Researcher: The target is SepF, a cell division protein from archaea.

Its sequence: MEKQQEKTIYLKAYPIRSYDDVKRIKDDVSSGNIVIIRFTPLVKKSLDELSKSVDELYKFVMALGGDIARLGEDRIVITPPGIKIYRESGLKY

The starting nanobody, numbered sequentially like the target: QVQLQESGGGLVQAGGSLRLSCKASGIGFAFVDMTWYRQAPGKERELVALIDGRGNTKTVDSVKGRFTISRDNVQNTVYLEMNNLKPEDTAVYYCNANFLLTDKDYWGQGTQVTVSS

Modelled complex:
């Protein structure tokens, strides 16, 4: 079986500041990277944009086969296929 | 603004069935836990059933096997299917949405369910 060239998986962390940032997040996750977004700036700007952004990311990652979860107070982690976010029994997201 | 609107309540005989609906507007369904509560006269509001954004559910023992919570993320709606209703199920049923990213709760106005013996 031929081995593929080793690919570096990046963990990329940056804020989401507007709905327009969703495209970058999708591109990064589609490229096989883990993305951690801080959503505080978008909370302060617009609840509507935050809701729309996370709803779109959720649908995207479920269709892609990745995973998505809240990480701490102010971050969301989004993973590509093959990387699952471990959840203990009885824990939320 | 965020609005939750319950519907589907009414008067039903014991052993009967009702389906409650709660439609959320002004907030997307990602990272929203949806919960049905009920409050009978003179009693504290109590949790009945919860469904998270992934479809995992939890129901209280007193209604387990009789009530089923479900959600439609396309229609931004949560449902409570209530079967084999009993007089003790009589209450105002409230829909709650918790947006986990802000930990903010939103409540509907409630819908009356009355189960006659």
């Amino acid at each position: 079986m031929e081995k593929q060239q080793e690919k570096t998986i990046y963990l990329k962390a940056y804020p989401i500041r507007s709905y327009d940032d969703v495209k970058r997040i999708k591109d990064d996750v589609s490229s096989g990277n883990i993305v951690i977004i801080r959503f505080t700036p978008l909370v302060k700007k617009s609840l509507d944009e935050l809701s729309k952004s996370v709803d779109e990311l959720y649908k995207f990652v479920m269709a892609l086969g990745g995973d998505i979860a809240r990480l701490g107070e102010d971050r969301i982690v989004i993973t590509p296929p093959g990387i699952k976010i471990y959840r203990e029994s009885g824990l939320k997201y | 603004q965020v609005q939750l609107q319950e519907s589907g309540g009414g008067l039903v005989q014991a052993g009967g069935s009702l389906r409650l609906s709660c439609k959320a507007s002004g907030i997307g369904f990602a990272f929203v836990d949806m919960t049905w509560y009920r409050q009978a006269p003179g009693k504290e509001r109590e949790l009945v059933a919860l469904i998270d954004g992934r479809g995992n559910t939890k129901t209280v023992d007193s209604v387990k096997g009789r009530f089923t919570i479900s959600r439609d993320n396309v229609q931004n709606t949560v449902y409570l299917e209530m079967n084999n209703l009993k007089p003790e199920d009589t209450a105002v049923y409230y829909c709650n949405a918790n947006f986990l990213l802000t930990d903010k709760d939103y409540w509907g106005q409630g819908t009356q369910v009355t189960v006659s013996s």

Where does the nanobody sit?

Modeller: On a site formed by helices, strands and nearby loops. The binder's Phe31 in CDR1 lies against target Ile68, Ala69, Arg70, Ile76 and Tyr93. In CDR3, Phe99 meets target Leu50, Ser51 and Val54, while Leu101 reaches between the helices and strands. Binder Asp33 forms a salt bridge with target Lys92. These structures and all the binding effects that follow, however plausible, are predictions rather than measurements.

Researcher: The first candidate is Tyr106Leu in CDR3, where the tyrosine only grazes target Leu47. What happens?

Modeller: It ranks far worse than the parent, meaning the best design so far, and has no reliable binding pose. That faint contact doesn't explain the loss, though the tyrosine may support the loop's shape.

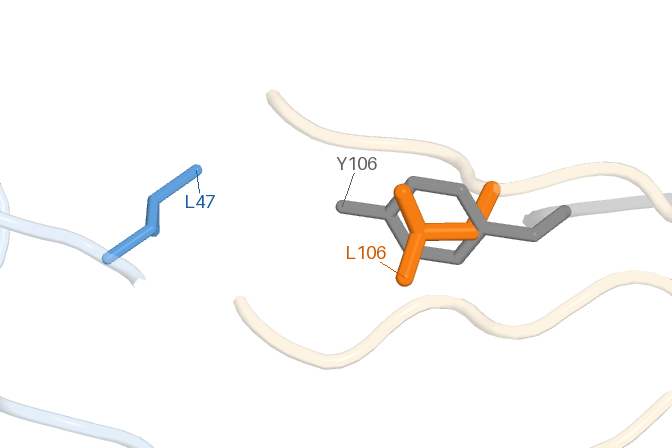
Tyr106Leu beside target Leu47, with the old side chain gray, the new one orange and the target's residues blue. The close-ups each come from a single predicted structure, whose polar contacts are dashed; some don't hold up in repeat predictions, and the text doesn't count them.

Researcher: What about Leu100Glu with Leu101Phe in CDR3? Leu100 touches target Lys92 and Tyr93, and its backbone hydrogen-bonds to Arg70. Leu101 contacts target Phe39, Val54, Arg70 and Ile76.

Modeller: Predicted affinity falls, and the binder's placement becomes uncertain. Phenylalanine may crowd a space suited to leucine, or glutamate may be costly to shield from water. Their effects can't be separated.

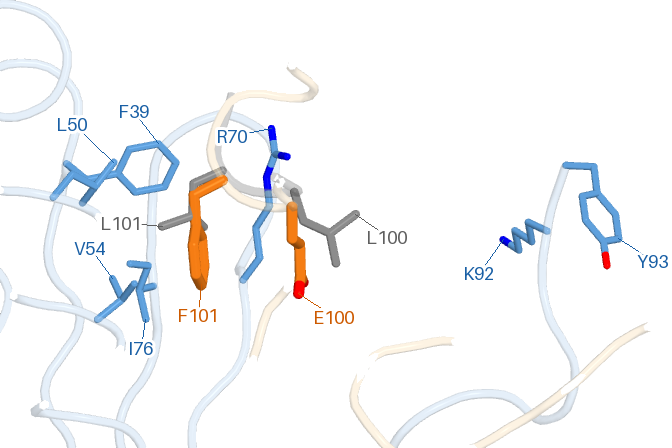
Leu100Glu and Leu101Phe among target Phe39, Val54, Arg70, Ile76, Lys92 and Tyr93.

Researcher: And Leu100Thr with Tyr106Arg, changing the leucine beside target Tyr93 and the tyrosine near target Leu47?

Modeller: The calculation strongly disfavors the pair and settles on no clear pose. Both candidates lacking Tyr106 fare badly, which hints at a role for its ring, although threonine could contribute here.

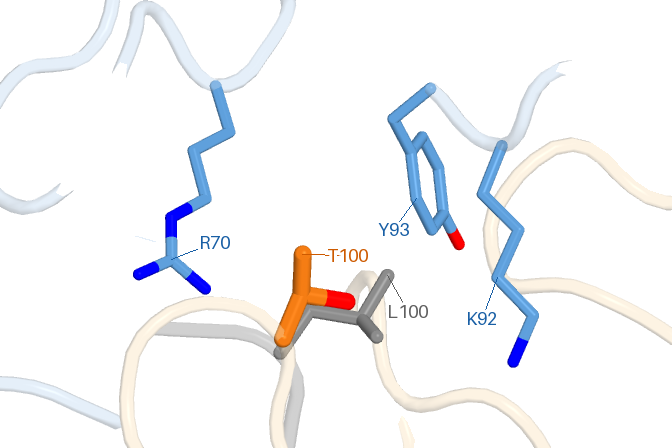
Leu100Thr overlaid on the parent's pose, near target Arg70, Lys92 and Tyr93.

Researcher: Next is Phe29Gly in CDR1 with Asp52Tyr in CDR2. Phe29 just brushes target Asp55, and Asp52 has no consistent partner on the target.

Modeller: This is expected to hurt a great deal. No dependable complex emerges, and the old contacts don't say why. Glycine might loosen CDR1, or the bulky tyrosine might disturb CDR2.

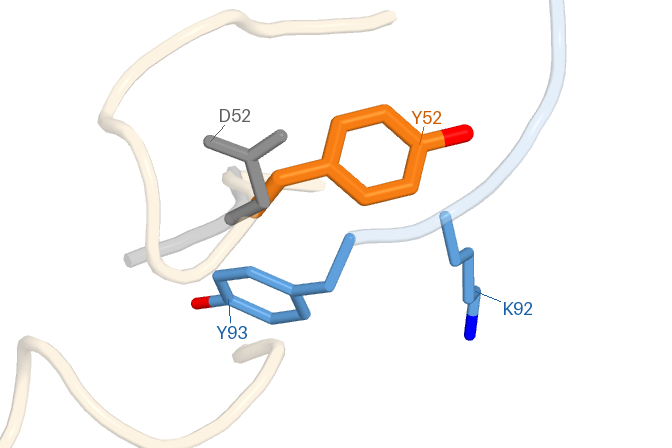
Asp52Tyr overlaid on the parent's pose, near target Lys92 and Tyr93.

Researcher: How does Phe31Ile with Leu100Met fare? The ring covers the target's strands around Ile68 and Ile76, and the leucine rests on target Lys92 and Tyr93.

Modeller: It ranks worse, with no well-defined placement. Both replacements are hydrophobic, so shape probably matters. Isoleucine cannot reproduce a broad, flat ring, but methionine may share the blame.

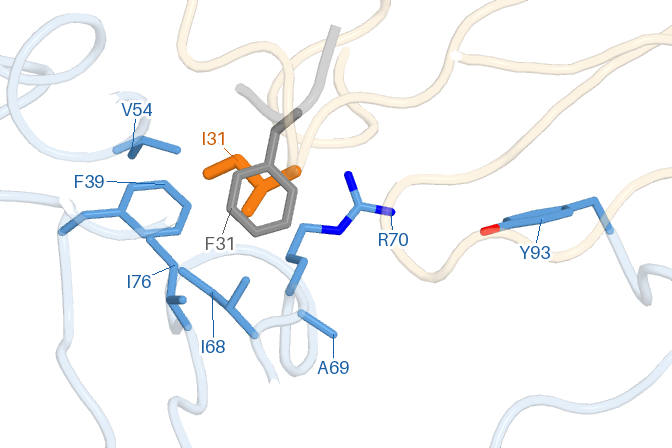
Phe31Ile against target Ile68, Ala69, Arg70, Ile76 and Tyr93.

Researcher: Consider Val32Leu with Leu101Lys. Val32 in CDR1 hardly reaches target Tyr93, while Leu101 sits among target Phe39, Val54, Arg70 and Ile76.

Modeller: Predicted affinity falls, and the pose is unresolved. Lysine would put a positive charge among nonpolar groups and beside an arginine, a plausible cause, though it isn't isolated.

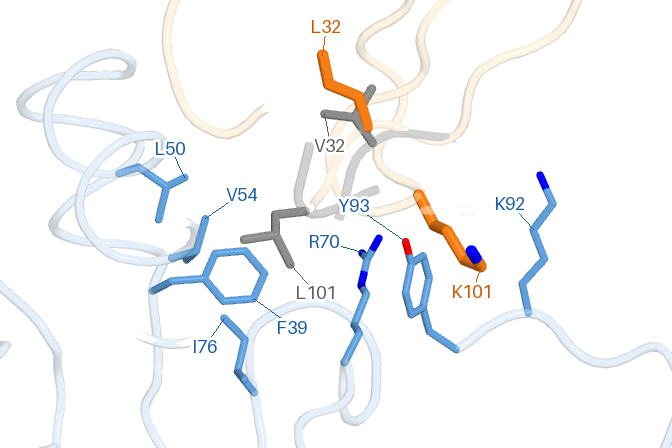
Val32Leu and Leu101Lys overlaid on the parent's pose, with target Phe39, Val54, Arg70, Ile76 and Tyr93.

Researcher: What does Thr102Ile do? This CDR3 threonine lies against target Val43.

Modeller: Predicted affinity rises sharply, and this becomes the parent. Isoleucine keeps Val43 and adds target Leu47, so exchanging a hydroxyl for more hydrocarbon seems to suit this nonpolar helical patch. The backbones of binder Gly28, Phe29 and Leu101 also gain hydrogen bonds to target Ser51, Asp55 and Arg70 respectively, suggesting that both loops seat better.

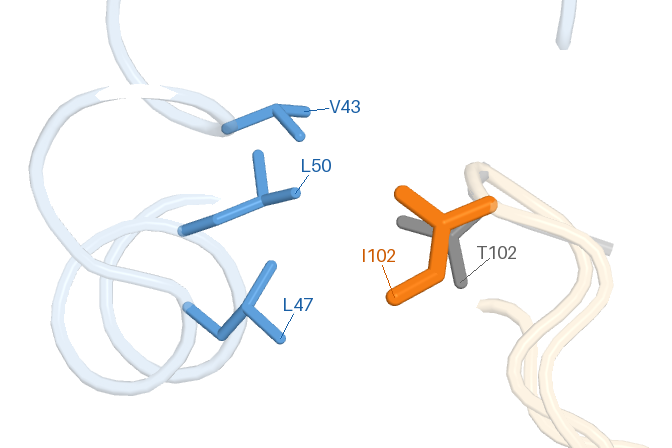
Thr102Ile beside target Val43, Leu47 and Leu50.

Researcher: On that parent, what about Phe31Trp with Leu100Trp? Phe31 now touches target Val54 as well as the strands, and Leu100 contacts target Tyr93 and Arg70.

Modeller: The modelled interface deteriorates markedly. Trp31 hydrogen-bonds to the target's Val54 backbone and meets Tyr58, but leaves Ala69, Arg70 and Ile76. Trp100 keeps the leucine's partners. Binder Phe29 and Ala30 lose their backbone bonds to target Asp55, so the extra bulk may displace CDR1.

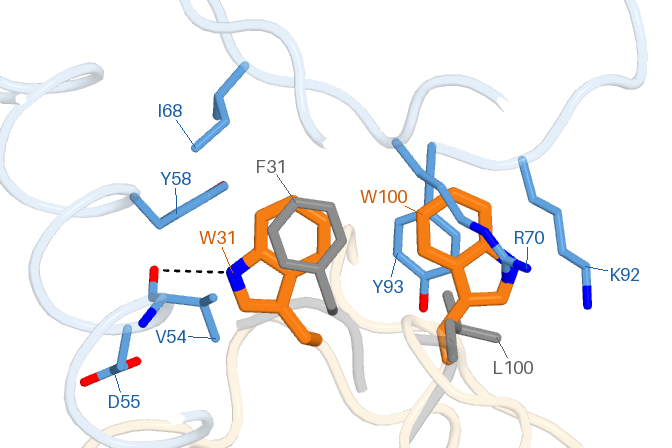
Phe31Trp and Leu100Trp with target Val54, Asp55, Tyr58, Ile68, Arg70 and Tyr93.

Researcher: And Ile102Val, taking one carbon from the side chain on target Val43 and Leu47?

Modeller: It ranks worse. Valine still touches both, but binder Phe29 loses its bond to target Asp55, and Ala30 leaves target Val54. New contacts between binder Asn73 and target Tyr58 apparently don't compensate. Isoleucine probably fills the patch more fully.

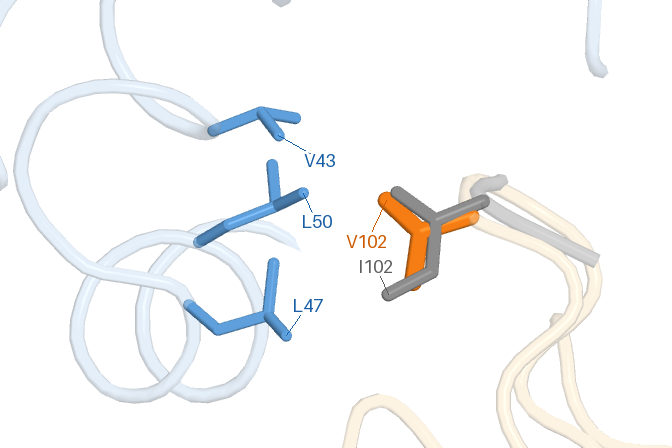
Ile102Val beside target Val43, Leu47 and Leu50.

Researcher: Suppose Ala30Pro comes with Ile102Ser. Ala30 in CDR1 contacts target Val54, Asp55 and Tyr58, with a backbone hydrogen bond to Asp55. Ile102 covers target Val43 and Leu47.

Modeller: Predicted affinity falls steeply, and the binder adopts a different pose. Pro30 retains only Val54, and Ser102 makes no lasting contact. Proline has no backbone NH to donate, and serine is small and polar, so either could be responsible.

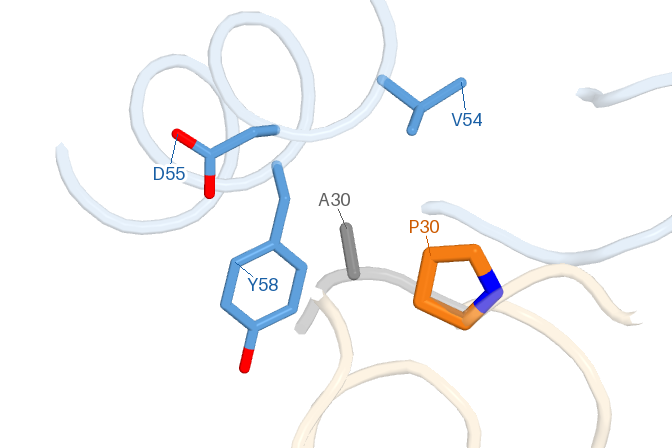
Ala30Pro facing target Val54, Asp55 and Tyr58.

Researcher: What if that alanine, against the same helix, changes alone as Ala30Tyr?

Modeller: The calculation disfavors it. Tyr30 keeps the Asp55 bond and reaches target Lys59, but gives up Val54. Binder Phe31 gains target Tyr58 while losing Arg70, and binder Arg54 stops resting against target Arg87. A large ring here may shift neighboring contacts.

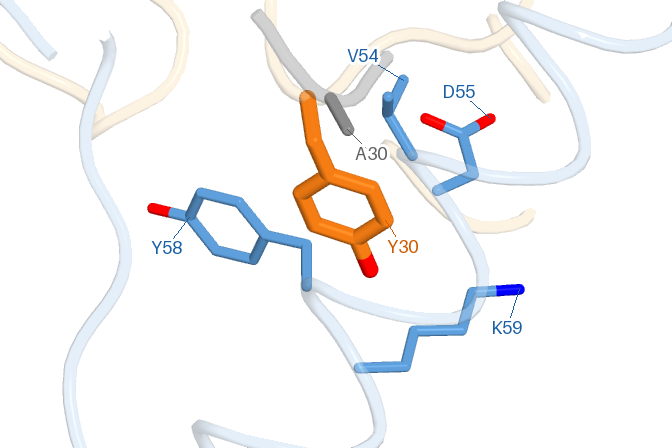
Ala30Tyr facing target Val54, Asp55, Tyr58 and Lys59.

Researcher: How about Arg54Ile in CDR2? The arginine hydrogen-bonds to the backbone of target Ile68 and lies against target Arg87, which is also positive.

Modeller: It is expected to hurt badly. Isoleucine still touches Arg87, but the Ile68 bond disappears, as do CDR1's backbone bonds to target Asp55. The arginine's hydrogen bonding seems to outweigh any charge repulsion.

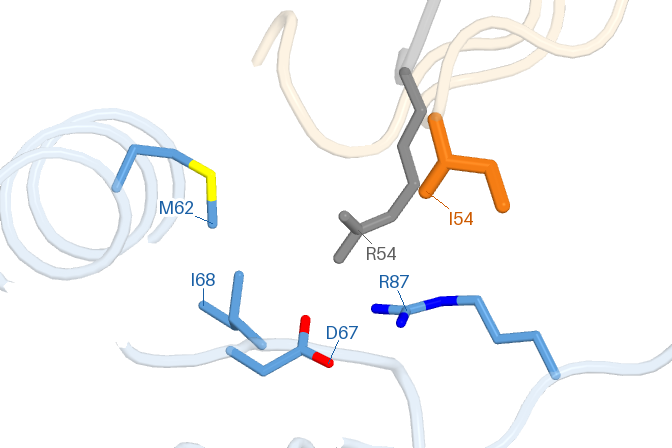
Arg54Ile near target Met62, Asp67, Ile68 and Arg87.

Researcher: Next is Phe31Met with Leu101Phe. Both original side chains touch target Val54, Arg70 and Ile76.

Modeller: That ranks far worse, without a trustworthy pose. The two positions share one surface, and moving the aromatic ring from one to the other probably spoils their joint fit.

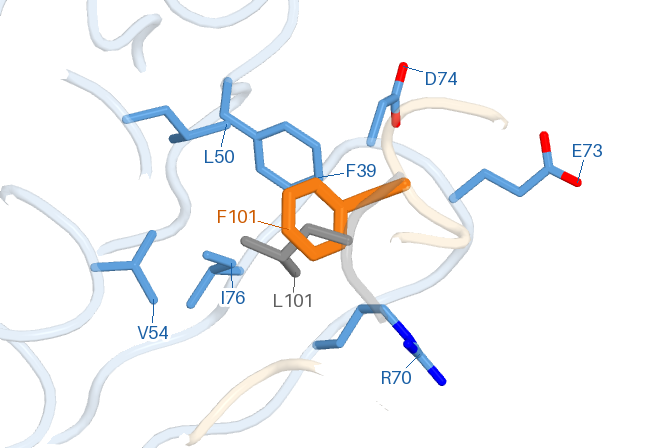
Leu101Phe among target Phe39, Leu50, Val54, Arg70 and Ile76.

Researcher: And Arg54Leu with Tyr106Val, replacing the arginine bonded to target Ile68 and the tyrosine that skims target Leu47?

Modeller: The pair is heavily disfavored by the calculation, and its placement is unclear. Leucine cannot supply the side-chain hydrogen bond, and valine lacks the ring. Both fit earlier losses at these positions, but their shares are unknown.

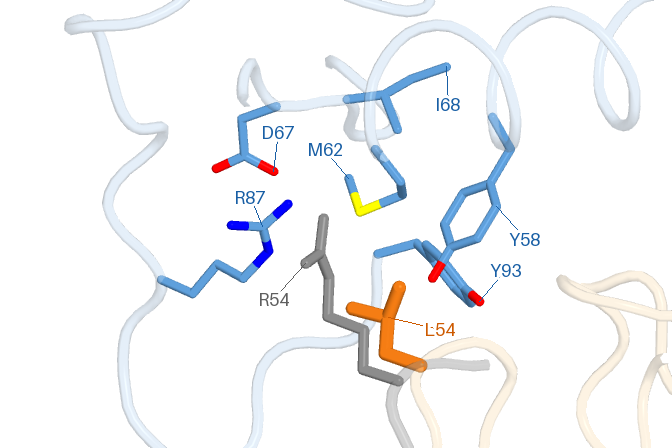
Arg54Leu overlaid on the parent's pose, near target Asp67, Ile68 and Arg87.

Researcher: What about Ala30Gly with Leu100Gln? The alanine sits against target Val54, Asp55 and Tyr58, while the leucine touches target Tyr93 and bonds to Arg70.

Modeller: The modelled interface improves, and both mutations pass into the new parent. The two positions lose their packing but keep their backbone bonds to Asp55 and Arg70. Binder Phe31 gains target Tyr58, and Asn73 gains a backbone bond to target Lys59. Backbone bonding may matter more here than side-chain packing, though neither mutation can be credited alone.

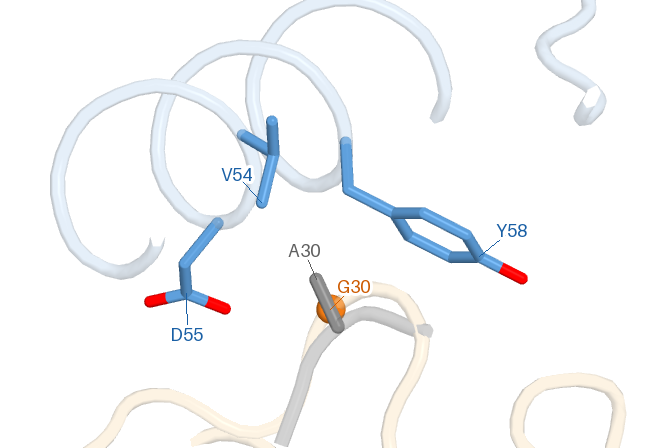
Ala30Gly facing target Val54, Asp55 and Tyr58.

Researcher: From there, how does Gly30Ala with Met34Arg fare? Gly30 has only its backbone bond to target Asp55, and Met34 in CDR1 has no regular target contact.

Modeller: It ranks better, and both are kept. Ala30 again nestles against target Val54, Asp55 and Tyr58, and binder Phe29 settles onto Asp55, Tyr58 and Lys59. The contacts just gained by Phe31 and Asn73 go, along with a bond from binder Gly53 to target Tyr58. Closer CDR1 packing is a plausible reason. Arg34 makes no steady contact, but an indirect contribution remains possible.

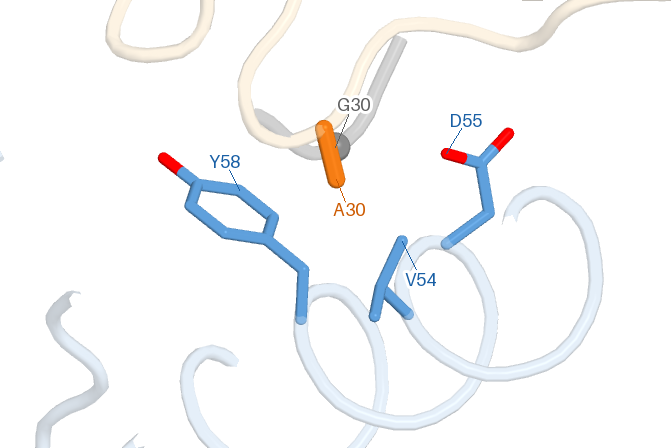
Gly30Ala facing target Val54, Asp55 and Tyr58.

Researcher: Which design is best overall?

Modeller: That one, carrying Met34Arg, Leu100Gln and Thr102Ile, with position 30 back to alanine. It ranks far better than the start, and its interface is predicted with confidence.

Its sequence: QVQLQESGGGLVQAGGSLRLSCKASGIGFAFVDRTWYRQAPGKERELVALIDGRGNTKTVDSVKGRFTISRDNVQNTVYLEMNNLKPEDTAVYYCNANFQLIDKDYWGQGTQVTVSS

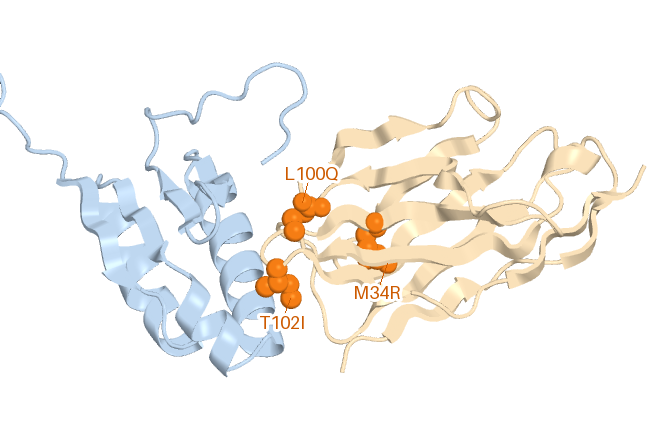
The final complex, with SepF pale blue, the nanobody pale orange and the side chains of Met34Arg, Leu100Gln and Thr102Ile as orange spheres.

Researcher: So what does this target want from a binder?

Modeller: The predictions favor a closely fitted hydrophobic center: binder Phe31 on the strands, Leu101 between target Phe39 and Ile76, and the unvaried Phe99 on the helix. The clearest preference is at binder position 102, where isoleucine covers target Val43 and Leu47 and outranks both valine and threonine.

Around that center, they favor backbone hydrogen bonds from CDR1 to target Ser51 and Asp55, and from CDR3 to target Arg70. Binder position 30 does best small, and position 100 accepts glutamine. Position 54 favors arginine, which bonds to target Ile68 and, in the final design, forms a salt bridge with target Asp67. Binder Asp33 still pairs with target Lys92.

They disfavor tyrosine at 30 and aliphatic replacements for Arg54. Candidates that replace Phe31, Leu101 or Tyr106, or introduce Gly29 or Pro30, also rank worse, although among these only Tyr106 is changed alone. Its case suggests caution even with residues that scarcely meet the target.